Designing a nanobody against a Nautiliaceae DUF309 protein

The target is a DUF309 domain-containing protein from Nautiliaceae, possibly just one domain of it, and the binder is a 112-residue nanobody.

Target sequence: MNEFEKYKQYIINGQYFEAHEVLEEVWQELRKTDDEIQWAYKGLINAAVAMELKKRKRKEEVYKMVWGNFEKYRKFYELSEEIKKTAEFAEKYKPF

Starting nanobody: EVQLVESGGGLVQAGGSLRLSCVASGIDVEDSIMAWYRQPPGNERDWVATILDGDTYYADSVKGRFTVSRDNAKNTLYLQMNSLEPEDTATYYCWDIERFIWGQGTLVTVSS

Backbone model:
Amino acid sequence: MNEFEKYKQYIINGQYFEAHEVLEEVWQELRKTDDEIQWAYKGLINAAVAMELKKRKRKEEVYKMVWGNFEKYRKFYELSEEIKKTAEFAEKYKPF
Amino acid sequence: EVQLVESGGGLVQAGGSLRLSCVASGIDVEDSIMAWYRQPPGNERDWVATILDGDTYYADSVKGRFTVSRDNAKNTLYLQMNSLEPEDTATYYCWDIERFIWGQGTLVTVSS
């Protein structure tokens, strides 16, 4: 399975921390470059973080702020069809 | 390895000011969602402030008195606390929201 398939499977299982880790590993290398795709990874990571914050019973204000960052990077999800579909999937798990 | 180290806590009289620092290693604060939390004696940790892509957010109880900022060259997060009240007495923690990493905390005691 590629990282986006793993991300989605982890989210289905309620393993939001693991979902963010899968993409974080790739993002750490991407952030060393000028490739705009890094912001798509950052957005998807933040969606999973927001889900995990709610699971950990953090304040709604906090995970809403993090989810807002996922929304902020929306233009970058068009960079690939796979990323676009992954973002649409993540939207179904909006934690508020 | 990500590490966060808070400092600057201490004893201060009501109405006074303190500036807390959180020095980060293993991450860049510029690229992170960073927050300050506090834990008053005998209570749960409570959100204080967040800095996200240069935007700042504050709990109602500290608005207008506290300011979160960062110095990217020093990889350091700050919390400027003004007009301190006894109710601000707590251990203050910085937190990397995205990596779920806490610092060790720094104690602030505000006396009347």

The site is mostly helical. On it the target presents nonpolar side chains such as Phe17, Val49, Leu53, Met65 and Val66, alongside charged ones such as Glu24, Arg31, Lys42 and Lys72. Numbering runs sequentially along each chain and follows no antibody scheme. All structures and outcomes here are computed, with nothing measured in a lab. Each design is made from the running best, initially the starting nanobody, and compared with it.

With Leu52→Thr/Phe100→Lys, predicted binding suffers badly. Beforehand, binder Leu52 in CDR2 rests against target Asn69, and Phe100 in CDR3 sits among target Phe17, His20, Val49, Glu52, Leu53 and Arg56. The variant cannot be placed reliably on the target. A positive charge in that partly greasy pocket, near an arginine, is a plausible cause, though the two changes are not separated.

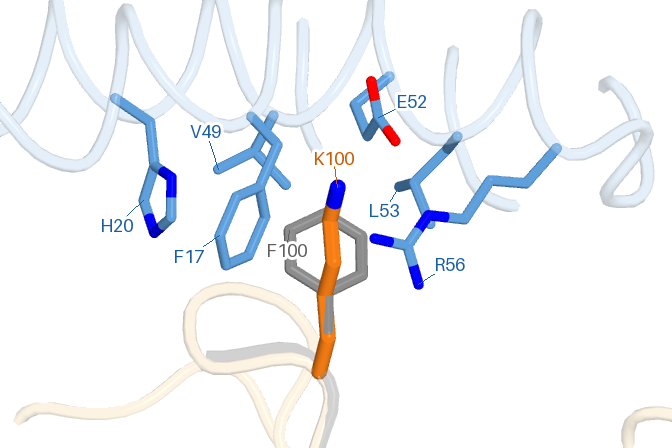
Phe100→Lys laid onto the earlier pose beside target Phe17, His20, Val49, Glu52, Leu53 and Arg56, with the old side chain gray, the new one orange and the target residues blue. Each close-up shows one of several predicted models, with close polar atoms joined by dashes; only those that persist from model to model count as bonds in the text.

If Asp28→Pro/Tyr57→Trp were made, binding would probably be about the same. Proline in CDR1 gives up the salt bridge from Asp28 to target Arg31, while tryptophan in CDR2 lies against target Met65 as the tyrosine does. Either both changes are tolerated or they offset each other, and neither is kept.

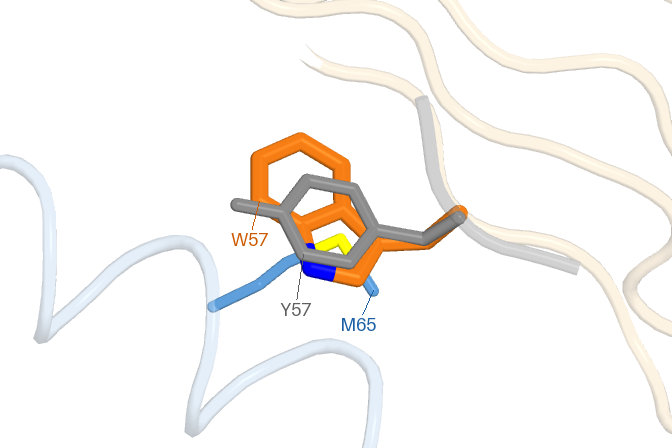
Tyr57→Trp beside target Met65.

Predicted binding by the Asp28→Glu/Ile33→Glu variant trails that of the running best. The original CDR1 residues pair with target Arg31 and touch target Val66, respectively, but the variant's pose is uncertain. Since position 28 keeps its charge, the likelier problem is an acid replacing a hydrocarbon next to a valine.

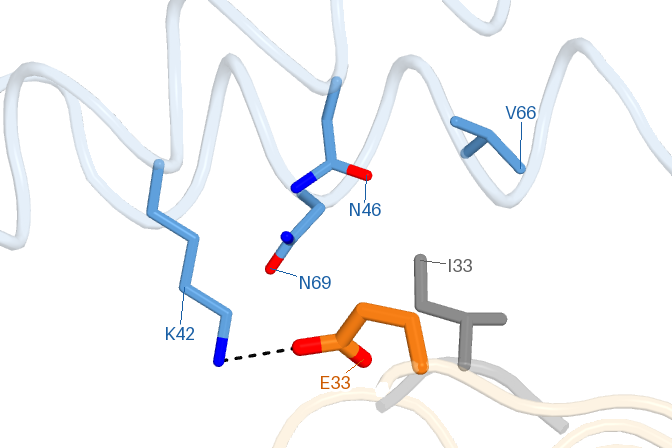
Ile33→Glu with target Lys42, Asn46, Val66 and Asn69.

The next design tries Asp31→Asn/Arg99→Leu; binding drops, per the model. Binder Asp31 in CDR1 has a salt bridge to target Arg31 and a backbone hydrogen bond with target Lys42, while Arg99 in CDR3 pairs with target Glu24. No dependable pose emerges for the variant. Neutral replacements cannot form either salt bridge, which may explain the drop.

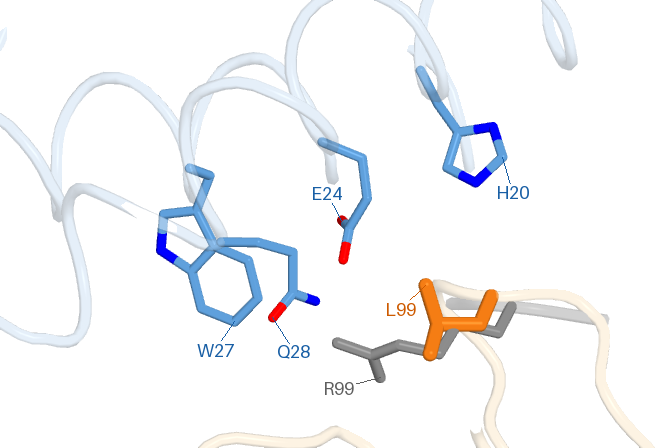
Arg99→Leu with target His20, Glu24, Trp27 and Gln28.

As for Asp53→Trp/Arg99→Val, modelled binding suffers greatly. Binder Asp53 in CDR2 forms a salt bridge with target Lys72 and a hydrogen bond with Tyr73, a polar setting that may not suit a bulky indole. Valine also removes the charge facing target Glu24. With the variant's placement unresolved, the blame cannot be divided.

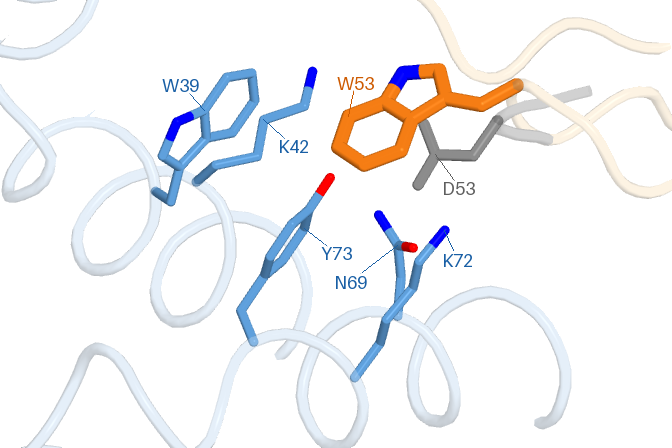
Asp53→Trp laid onto the earlier pose, with target Trp39, Lys42, Asn69, Lys72 and Tyr73.

If Ile33→Tyr/Arg99→Leu were made, binding would probably be severely compromised. The compact isoleucine against target Val66 becomes a large ring, and target Glu24 again loses its charged partner. There is no trustworthy pose to inspect, but the fall is larger than in the earlier design containing Arg99→Leu, which casts suspicion on the tyrosine.

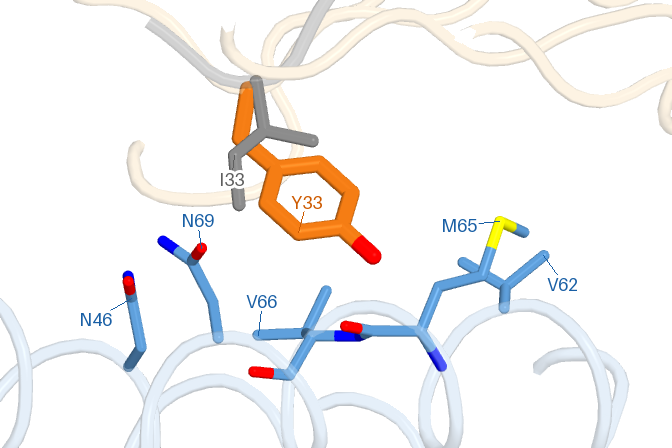
Ile33→Tyr laid onto the earlier pose, with target Asn46, Val62, Met65, Val66 and Asn69.

Computed binding by the Glu98→Asp/Phe100→Leu variant falls far behind that of the running best. Binder Glu98 in CDR3 makes a salt bridge to target Lys42, a hydrogen bond to Asn46 and a backbone hydrogen bond to His20. Both changes keep the chemical class but shrink the side chain. The acid may no longer reach, or leucine may underfill the phenylalanine's pocket; the pose is too uncertain to tell.

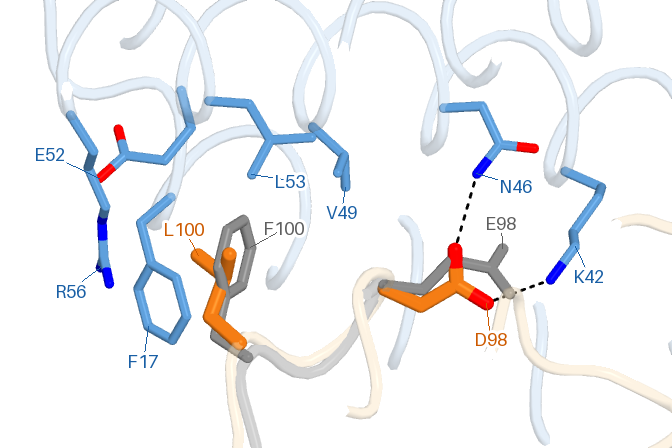
Glu98→Asp/Phe100→Leu with target Phe17, Lys42, Asn46, Val49, Glu52, Leu53 and Arg56.

The next design tries Met34→Ile; binding rises, per the model. Neither side chain at this CDR1 position keeps in contact with the target, so the contacts do not explain the gain. This position usually faces a nanobody's core, where isoleucine might steady the loop. The change is carried forward in the new running best.

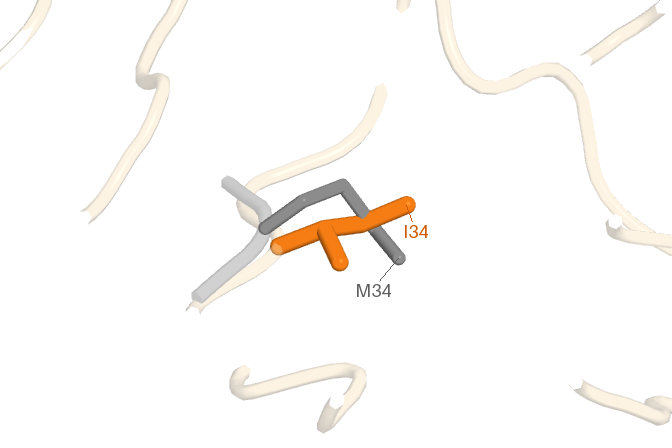
Met34→Ile, with no target residue near enough to draw.

With Thr50→Met/Trp95→Lys, predicted binding suffers. In CDR2, methionine touches target Met65 just as threonine does. In CDR3, however, a tryptophan lying against target Leu53 becomes a lysine close to target Arg58. Trading a nonpolar contact for repulsion between positive charges looks like the more probable cause.

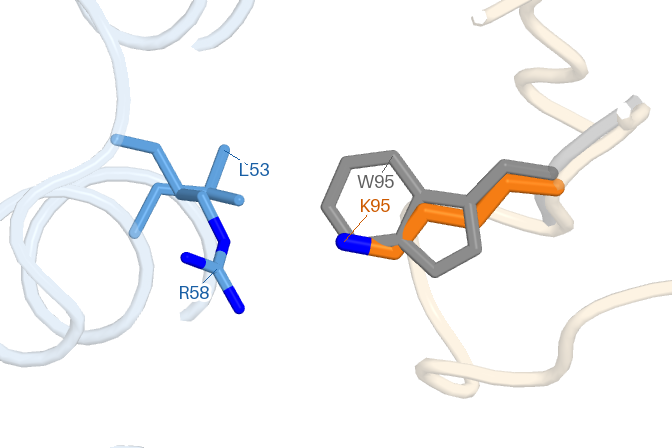
Trp95→Lys with target Leu53 and Arg58.

If Asp28→Asn/Arg99→Lys were made, binding would probably be compromised. Lysine preserves the salt bridge to target Glu24, whereas asparagine only grazes target Arg31. It is tempting to blame the lost Asp28 bridge, but the proline design also loses it with no net cost. The lysine may therefore contribute, or Trp57 may compensate in that earlier design.

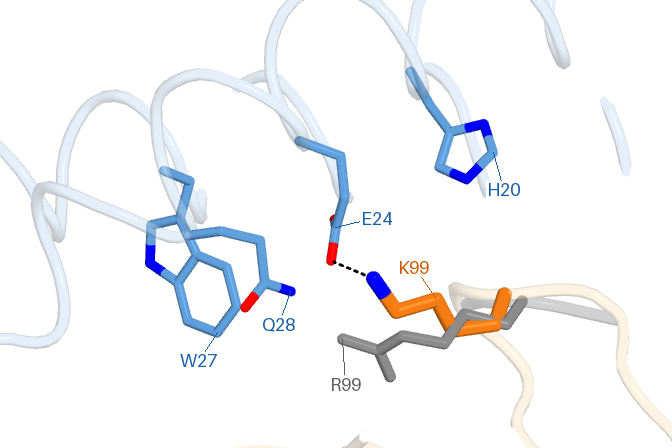
Arg99→Lys with target His20, Glu24, Trp27 and Gln28.

Predicted binding by the Ser32→Tyr/Trp95→Phe variant surpasses that of the running best. Binder Ser32 in CDR1 hardly reaches target Lys42, but tyrosine lies against target Glu24 and Trp27 and hydrogen bonds to Glu24 and Gln28. A ring tipped with a hydroxyl suits this mix of aromatic and polar neighbours. That gain seemingly outweighs the loss of contact between position 95 and target Leu53, and of the hydrogen bond from binder Asp53 to target Tyr73. Neither change is tested alone, and both are kept.

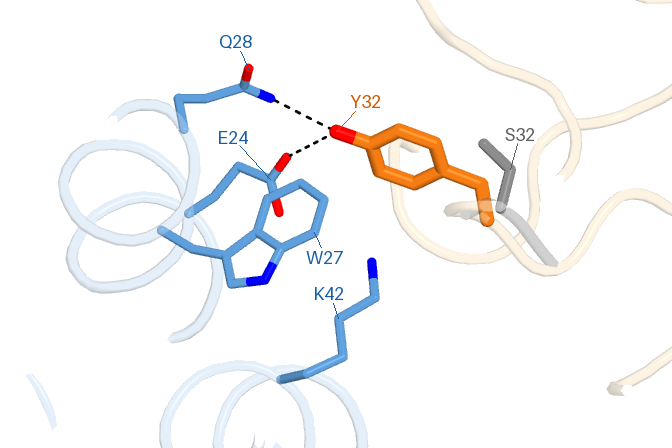
Ser32→Tyr with target Glu24, Trp27, Gln28 and Lys42.

The next design tries Glu98→Tyr; binding drops, per the model. Tyrosine keeps the hydrogen bonds to target His20 and Asn46 and presses against Ile45, Asn46 and Val49, but loses the salt bridge to Lys42. Binder Asp53 picks up target Lys42, Asn69 and Tyr73, while binder Phe100 loses target Val49. The added contacts apparently do not make up for removing a well-placed acid and disturbing the neighbouring pocket.

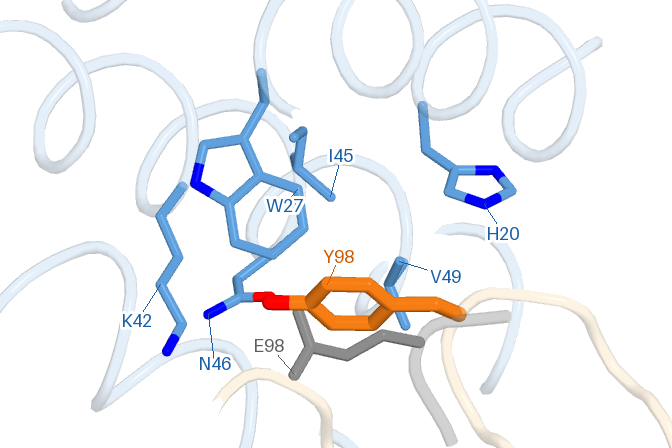
Glu98→Tyr with target His20, Trp27, Lys42, Ile45, Asn46 and Val49.

As for Leu52→Ile/Gly54→Asp, both in CDR2, modelled binding improves. In the running best, Leu52 only brushes target Met65 and Asn69, whereas isoleucine settles against Met65. Position 54 has no lasting target contact before or after. A closer nonpolar fit may be responsible, though the aspartate could act through loop shape or overall charge. Both changes carry forward.

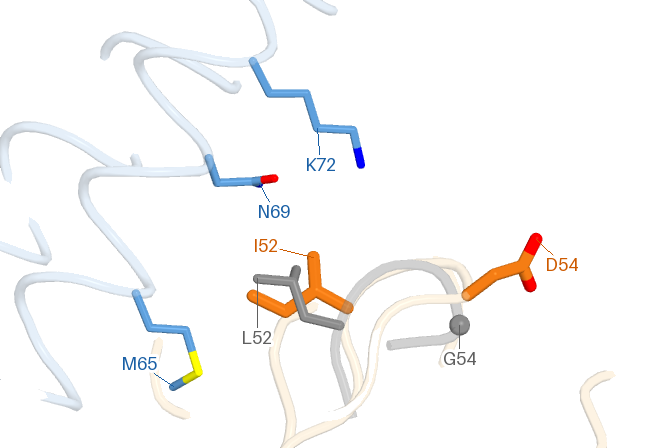
Leu52→Ile/Gly54→Asp with target Met65, Asn69 and Lys72.

If Ile97→Met/Arg99→Leu were made, binding would probably be weakened. Binder Ile97 in CDR3 covers target Leu53, and methionine moves over to Val62 and Met65. Arg99 by now only skims the target around Glu24, as does leucine, and binder Glu98 gains contact with target Val49. Leaving Leu53 may be costly, as may losing a positive charge near Glu24.

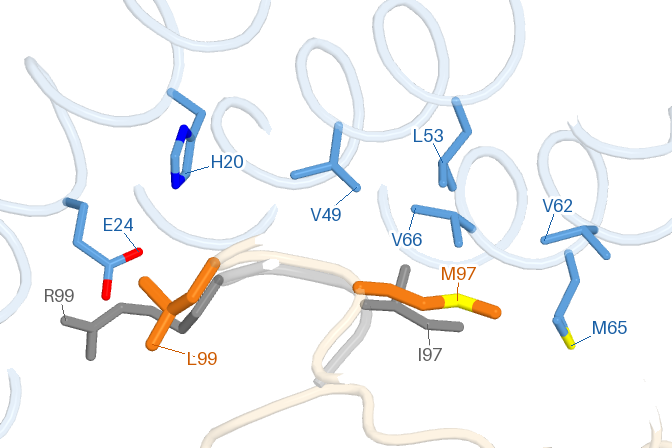
Ile97→Met/Arg99→Leu with target His20, Glu24, Val49, Leu53, Val62, Met65 and Val66.

Computed binding by the Tyr32→His/Arg99→Tyr variant trails that of the running best by a wide margin. Histidine makes only glancing contact with target Glu24, and the new Tyr99 takes over the hydrogen bonds to Glu24 and Gln28, but not the contact with Trp27. Binder Glu98 also loses its bond to target Asn46, although Ile97 gains target Val66. This suggests that the ring's location matters as well as its hydrogen bonds.

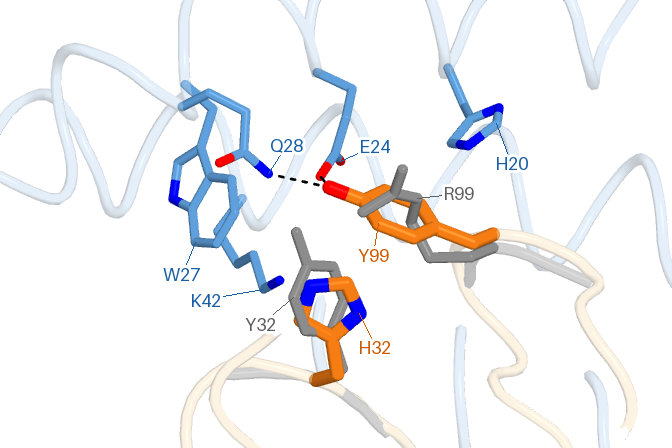
Tyr32→His/Arg99→Tyr with target His20, Glu24, Trp27, Gln28 and Lys42.

The next design tries Asp28→Leu/Ile33→Tyr; binding drops sharply, per the model. Leucine loses hold of target Arg31. Tyrosine leaves target Val66 for Lys42, Asn46 and Asn69, hydrogen bonding to both asparagines, and a salt bridge from binder framework Asp46 to target Lys59 disappears. Both designs containing Tyr33 fare very poorly, so its bulk may shift the nanobody's seating, though it is never tested alone.

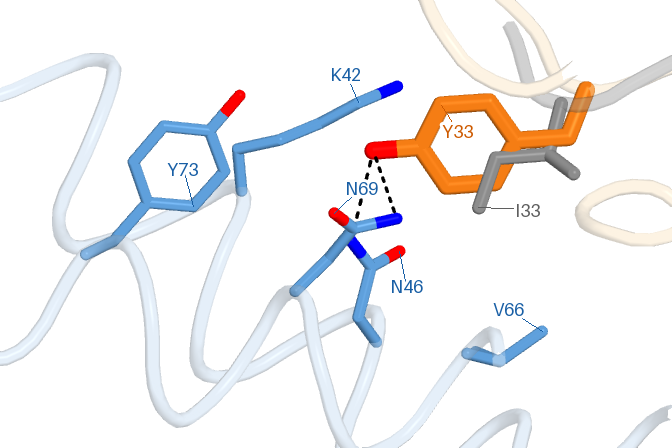
Ile33→Tyr with target Lys42, Asn46, Val66, Asn69 and Tyr73.

With Asp31→Trp, predicted binding suffers heavily. The aspartate touches target Trp27, pairs with Arg31 and has a backbone hydrogen bond with Lys42. Tryptophan keeps target Trp27 and adds Trp39, but forfeits both polar links. As a lone change, it is good evidence that a small acid suits this spot better than extra aromatic surface.

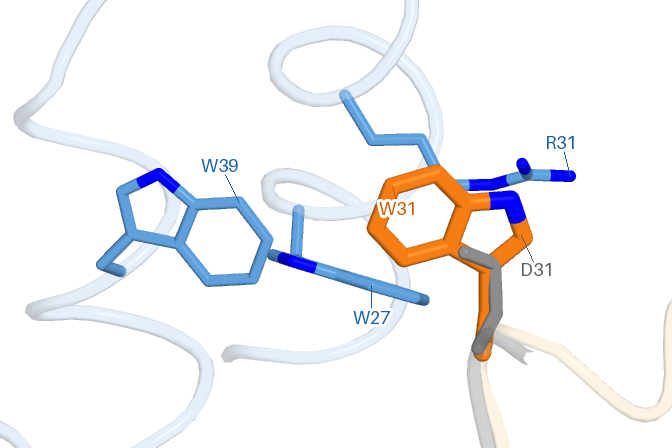
Asp31→Trp with target Trp27, Arg31 and Trp39.

The best design overall carries Ser32→Tyr/Met34→Ile/Leu52→Ile/Gly54→Asp/Trp95→Phe. Its interface is confidently modelled, and it is predicted to bind far better than the starting nanobody.

Final sequence: EVQLVESGGGLVQAGGSLRLSCVASGIDVEDYIIAWYRQPPGNERDWVATIIDDDTYYADSVKGRFTVSRDNAKNTLYLQMNSLEPEDTATYYCFDIERFIWGQGTLVTVSS

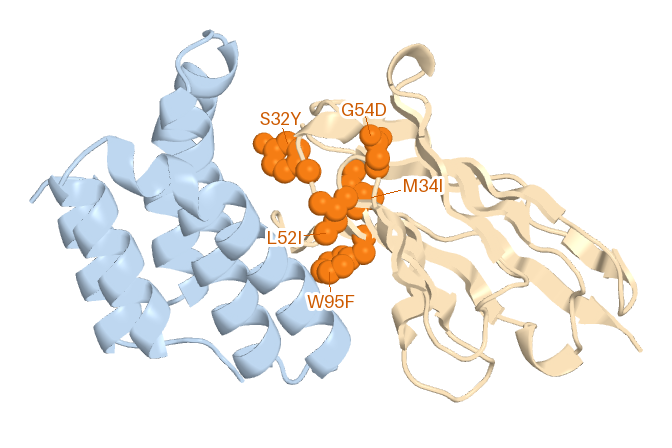
The whole final complex, with the target pale blue, the binder pale orange and the side chains that differ from the start as orange spheres.

The predictions favor a binder that meets this target's positive charges with acids. The clearest cases are binder Asp31 against target Arg31 and binder Glu98 against target Lys42, each supported by a single change. Binder Asp28, Asp46 and Asp53 extend the pattern to target Arg31, Lys59 and Lys72, with less direct evidence.

They also favor aromatic rings in particular places: binder Tyr32 against target Glu24, Trp27 and Gln28, and binder Phe100 in the pocket around target Phe17, Val49 and Leu53. Isoleucines at binder positions 33, 52 and 97 cover target Val66, Met65 and Leu53, with binder Trp47, Thr50 and Tyr57 also gathered around Met65. Binder Ile34 helps without any steady contact.

The predictions argue against large rings at binder positions 31 and 98, and probably 33. More tentatively, since these changes come in pairs, they disfavor putting charges into the nonpolar contacts at 33, 95 and 100, shortening Glu98 or Phe100, and replacing Arg99. A new contact is worth having only when weighed against the ones it displaces.